# A nanobody on the face of a four-helix bundle

Our nanobody covered a helical surface on a four-helix bundle protein from Rhodospirillales, where aromatic and leucine side chains lay among charged and polar ones. Every structure and binding outcome here was computed, and none has been checked by experiment.

The target sequence: MPRERINPKPLYETPTLQFADAEEAWFWFCRCQQLRDAGARLDNGPGDTARPCEPDDIYRTVKGLAKMRRIGGEHLRVLSRFGLRDAPPDRRCREESRAARLWDESIDRLTTALRRKAIVA

The starting binder: EVQLVESGGGLVQPGGSLTLSCAASGFEIILYNMAWYRQAPGKKRELVAGIDINGVAKYMDSVKGRFTISRDNAKNSVYLQMNSLRAEDTAVYYCAAALDIGDGNIDYWGQGTLVTVSS

Numbering runs sequentially along each chain, without an antibody scheme. Each mutant was built on and compared with the current lead, initially this starting binder.

## I53D

We begin in CDR2, where binder I53 rested against target F29 and Y59 and made a backbone hydrogen bond to target Q33. With I53D, the binder was predicted to grip far worse. No reliable pose emerged. Placing a charge against two aromatic rings probably cost too much in lost hydration.

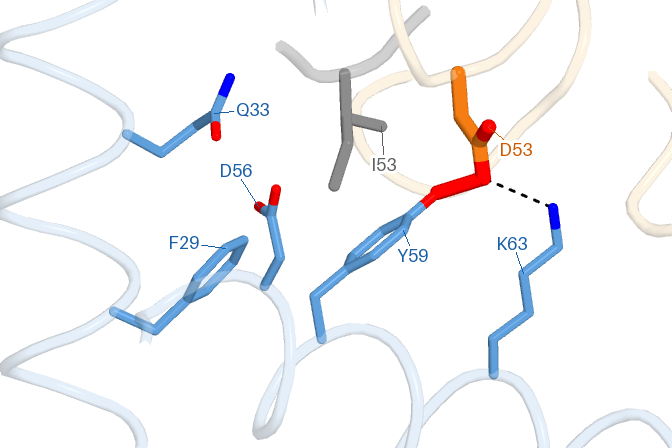
I53D with target F29, Q33, D56, Y59 and K63, showing the old side chain in gray, the new in orange and the target in blue. Here and below, any dashes link polar atoms that lie close in one sampled model; the text counts only contacts that most of the models share.

## I53T

Threonine next replaced the same isoleucine beside target F29 and Y59. The predicted change in binding was essentially none. T53 lost target F29 but kept the Y59 contact and the bond to Q33, so an uncharged, branched side chain seemed sufficient.

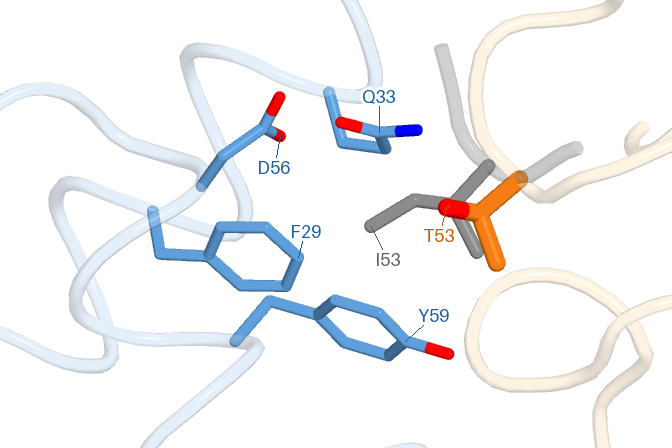
I53T beside target F29, Q33, D56 and Y59.

## I53T/D100Q

This mutant combined I53T with glutamine in place of CDR3's D100, which had formed a salt bridge with target K67. With both applied, predicted binding was greatly reduced. T53 behaved as before, while Q100 merely leaned on that lysine. Since I53T alone was neutral, suspicion fell on glutamine, by itself or in combination; perhaps it gave up the bridge without fitting well in return.

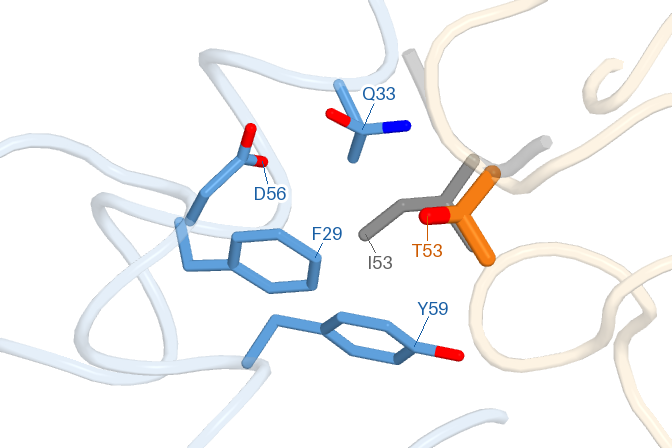
I53T in the double mutant, with target F29, Q33, D56 and Y59.

## G26L/L31Q

In CDR1, G26 grazed target R77, while L31 nestled against target W26, Y59 and L76, its backbone hydrogen-bonded to Y59. Relative to the current lead, G26L/L31Q was predicted to be highly detrimental. The binder could not be placed with confidence. A polar amide plausibly suited that greasy patch poorly, although either substitution could have contributed.

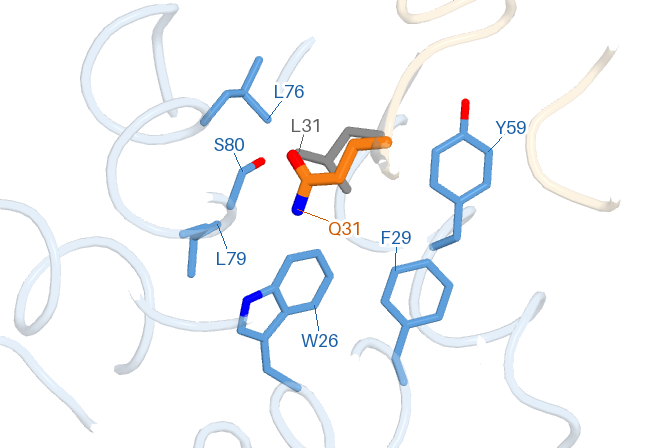
L31Q laid onto the lead's pose, near target W26, F29, Y59 and L76.

## N33F/L99Q

Binder N33 brushed target Y59, and CDR3's L99 lay against target K63 with a backbone hydrogen bond to Y59. Introduced together, N33F/L99Q was a large predicted setback. F33 found no steady partner, Q99 only skimmed target L76, and both binder residues 31 and 99 lost their backbone bonds to target Y59. Loosening around that tyrosine may explain the result.

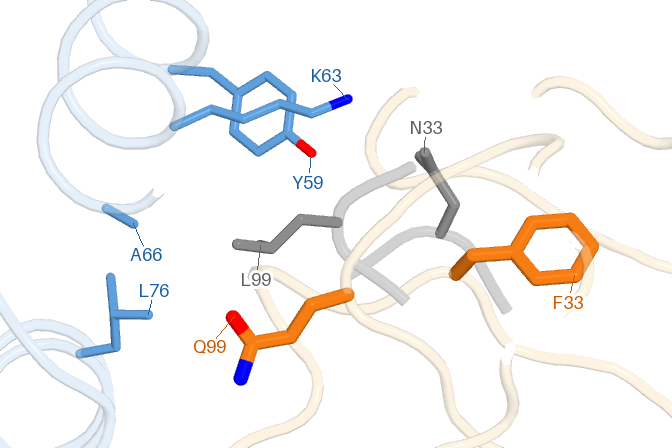
N33F and L99Q with target Y59, K63, A66 and L76.

## L31Q/D100Y

These substitutions replaced binder L31, on the aromatic patch, and D100, the partner of target K67. My read of the prediction: probably a large loss in affinity. There was no trustworthy pose to inspect. L31Q was again a suspect, but its effect could not be separated from the tyrosine's.

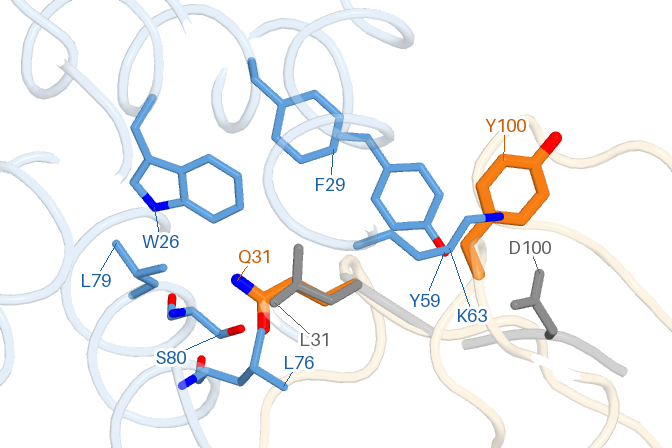
L31Q and D100Y laid onto the lead's pose, near target W26, F29, Y59, K63 and L76.

## E28G/L31D

Binder E28 had lain along target S80 and L84, and binder L31 against target W26, Y59 and L76. With E28G/L31D, the modelled grip was far worse, and no dependable pose remained. Charge on the aromatic patch was a likely cause, though glycine might also have loosened the loop.

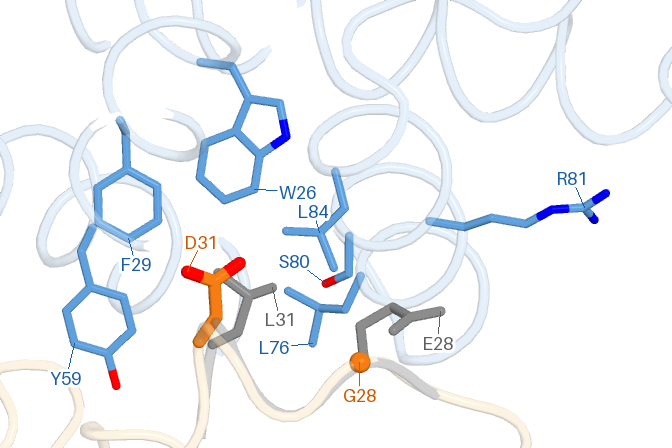
E28G and L31D laid onto the lead's pose, near target W26, Y59, S80 and L84.

## D100N

Asparagine then replaced binder D100, the acid bridging to target K67. The predicted change in binding was an increase, and this mutant became the current lead. N100 settled against target K63. Binder L31 gained target Q33 and L84, and binder I53 packed against Q33 too, while binder F27 and Y108 let go of target R77. The salt bridge was evidently dispensable. Given the glutamine result, shape probably mattered as well as charge.

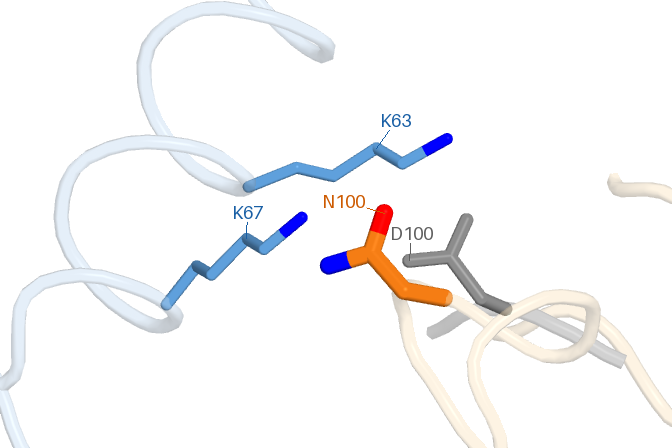
D100N with target K63 and K67.

## I30F/N33G

In the new lead, binder I30 touched target Q33, Q34, D37 and L84, with a backbone bond to Q33, while binder N33 grazed target Y59 and K63. With I30F/N33G applied, predicted binding was greatly enhanced, and both substitutions were carried forward.

F30 lay against target C30, S80 and L84, and G33 hardly reached target Y59. Binder F27 and E28 regained target R77 and S80, respectively, and binder N54 bonded to target Q33, although binder L31 and I53 shed some contacts. The broad ring may have seated CDR1 better, but glycine's flexibility could also have helped.

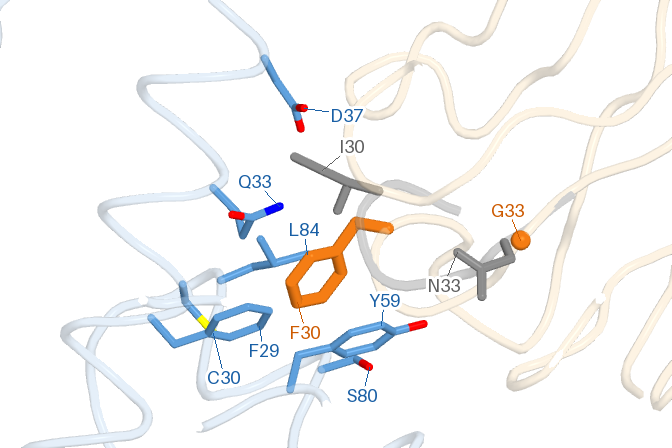
I30F and N33G with target C30, Q33, D37, Y59, S80 and L84.

## N54Q/L99Y

Binder N54 hydrogen-bonded to target Q33, R36 and D56, while binder L99 touched target K63 and L76. Against the current lead, N54Q/L99Y was expected to be strongly detrimental. Of those bonds, Q54 kept only the one to D56. Y99 contacted target A66 and L76 and bonded to the A66 backbone. The longer amide may have overshot its partners, though the bulkier tyrosine could share the blame.

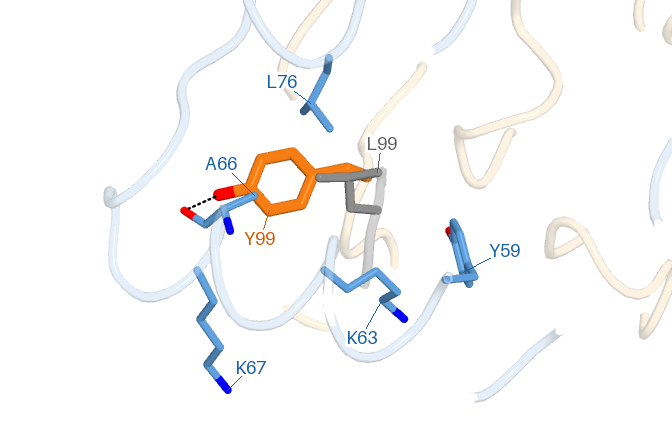
L99Y with target Y59, K63, A66, K67 and L76.

## L31D

Binder L31 now sat among target W26, F29 and Y59. Introduced alone, L31D was a major setback for predicted binding, leaving no convincing pose. This isolated position 31 and suggested that the aromatic patch needed a hydrophobic partner.

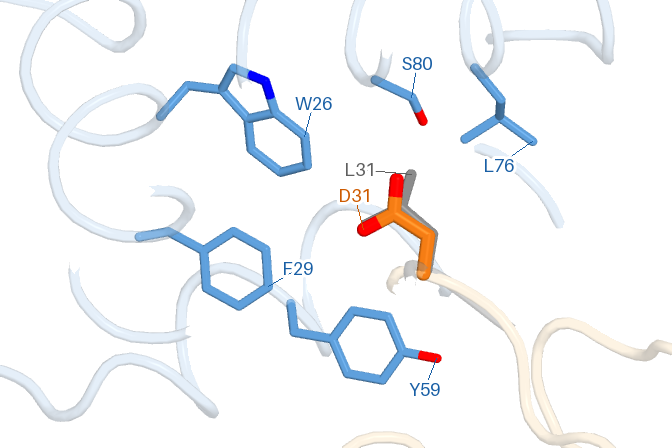
L31D laid onto the lead's pose, near target W26, F29, Y59, L76 and S80.

## G26E/F30V

Binder G26 skimmed target R77, and binder F30 covered target C30, S80 and L84. My read on G26E/F30V: probably a loss in affinity, as modelled. E26 made no lasting contact, and V30 touched target D37 and L84. Despite added packing by binder L31 and I53, binder V2 and F27 lost target R77, and binder E28 lost target S80. Valine was perhaps too small to stand in for the ring, though it was not tested alone.

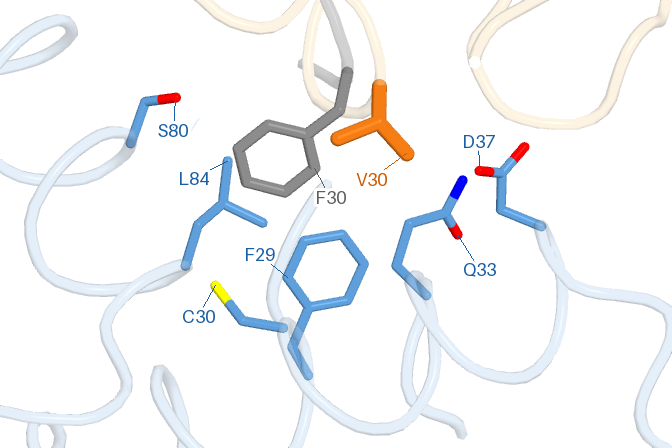
F30V with target C30, Q33, D37, S80 and L84.

## E28N

Binder E28 rested on target S80 and L84. With E28N, the binder was predicted to grip about the same, so the lead stood. N28 kept both contacts and added a hydrogen bond to that serine, suggesting that the negative charge contributed little.

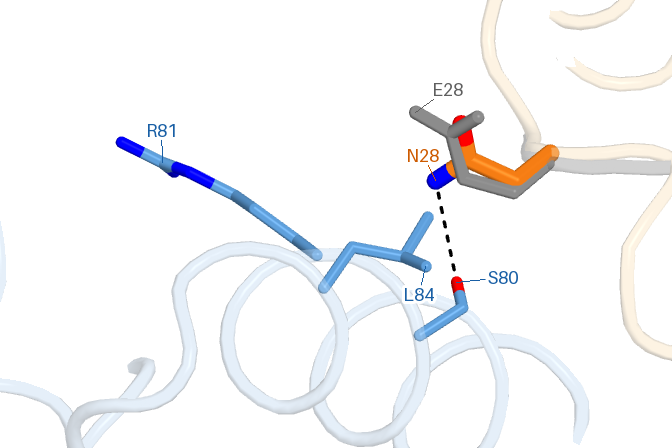
E28N with target S80, R81 and L84.

## G26H

Histidine replaced binder G26, at the fringe of target R77. The computed change in binding was negligible. H26 also scarcely reached the arginine, so this position apparently had room to spare.

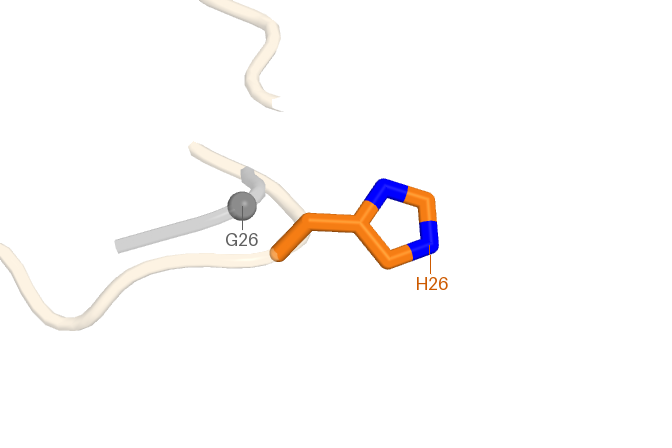
G26H, with no target residue close enough to draw.

## G33D

Binder G33 made only glancing contact with target Y59. With G33D applied, predicted binding was maintained. D33 stayed just as peripheral, presumably leaving its charge in water.

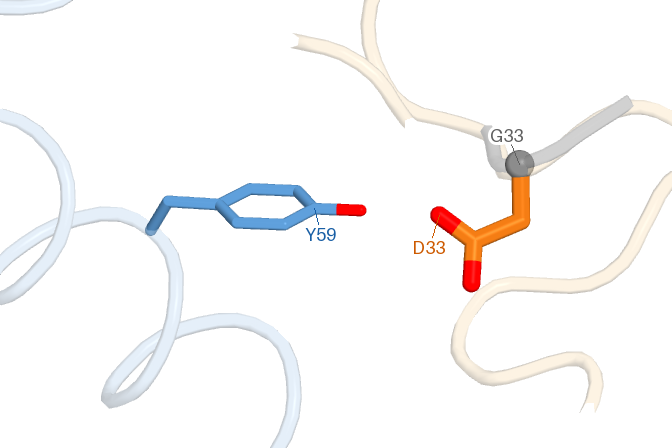
G33D beside target Y59.

## F30H/D103S

Binder F30 lay on target C30, S80 and L84, while CDR3's D103 brushed target K67. Relative to the current lead, F30H/D103S was predicted to be very detrimental. H30 lost target C30, S103 had no steady contact, and the pose shifted, costing binder N54 its bond to target Q33. A smaller, more polar ring probably fitted less well, though D103S could not be excluded.

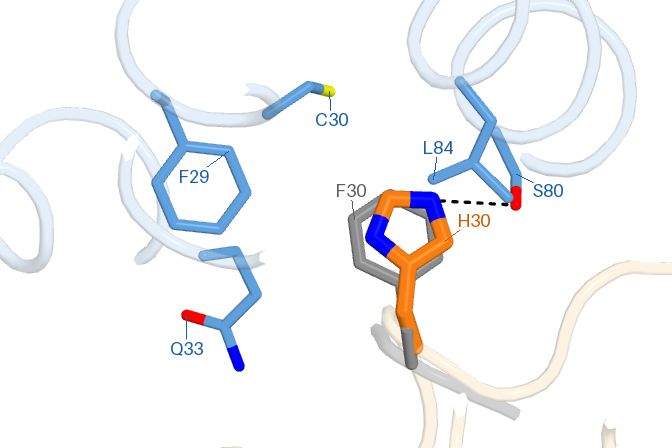
F30H with target F29, C30, Q33, S80 and L84.

## F27R/Y108Q

Binder F27 and Y108 both engaged target R77, the first by packing and the second through a hydrogen bond. Introduced into the lead, F27R/Y108Q was a severe predicted setback. R27 put a positive charge beside that arginine, while binder Q108 and V2 lost touch with it. Repulsion and the missing bond were both plausible causes.

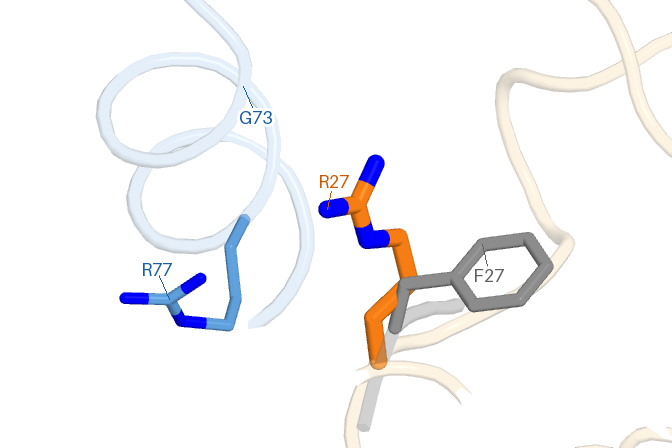
F27R with target G73 and R77.

## E28K/G33E

Binder E28 touched target S80 and L84, and binder G33 grazed target Y59. My read on E28K/G33E: probably no real difference in predicted affinity. K28 kept the packing, and E33 formed a salt bridge with target K63. Exposed ion pairs often yield little, because water competes for both partners, and that may have applied here.

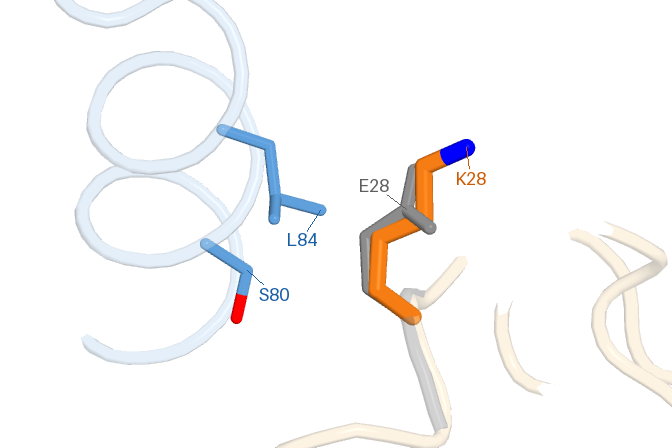
E28K with target S80 and L84.

## N100H

In the current lead, binder N100 only just reached target K63. With N100H, the modelled grip was about the same, and asparagine stayed. H100 packed against that lysine, suggesting that a compact ring could serve equally well.

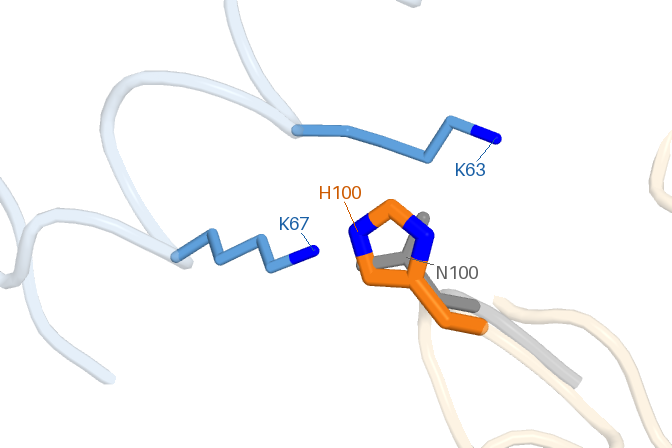
N100H with target K63 and K67.

## I30F/N33G/D100N and what this target wants

The best design overall carried I30F/N33G/D100N. It had a confidently modelled interface and was predicted to bind far better than the start.

Its sequence: EVQLVESGGGLVQPGGSLTLSCAASGFEIFLYGMAWYRQAPGKKRELVAGIDINGVAKYMDSVKGRFTISRDNAKNSVYLQMNSLRAEDTAVYYCAAALNIGDGNIDYWGQGTLVTVSS

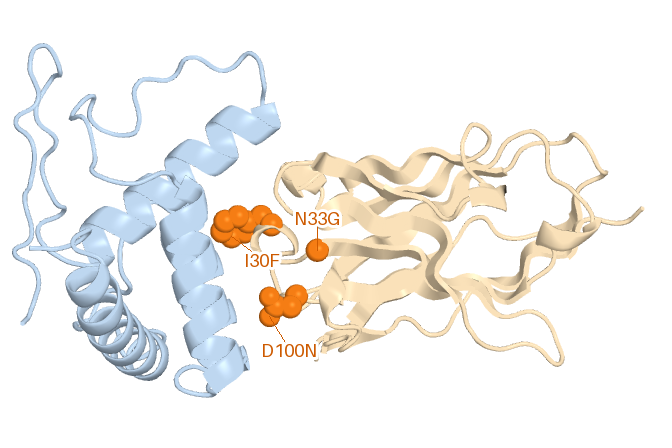
The whole complex, with the target pale blue, the binder pale orange and I30F/N33G/D100N as orange spheres.

The predictions favored a hydrophobic center in CDR1: leucine at binder position 31 against target W26, F29 and Y59, and phenylalanine at 30 against target C30, S80 and L84. Around it, they favored isoleucine or threonine at binder 53, asparagine at 54 for target Q33, R36 and D56, leucine at 99 for target K63 and L76, and binder F27 and Y108 around target R77. The evidence for positions 27, 30, 54, 99 and 108 came only from double mutants.

At binder position 100, the predictions preferred asparagine to aspartate and accepted histidine, while 26, 28 and 33 each tolerated some variety. They argued against aspartate at 31 or 53 and, less directly, against glutamine at 100, a smaller or more polar residue at 30, and positive charge beside target R77.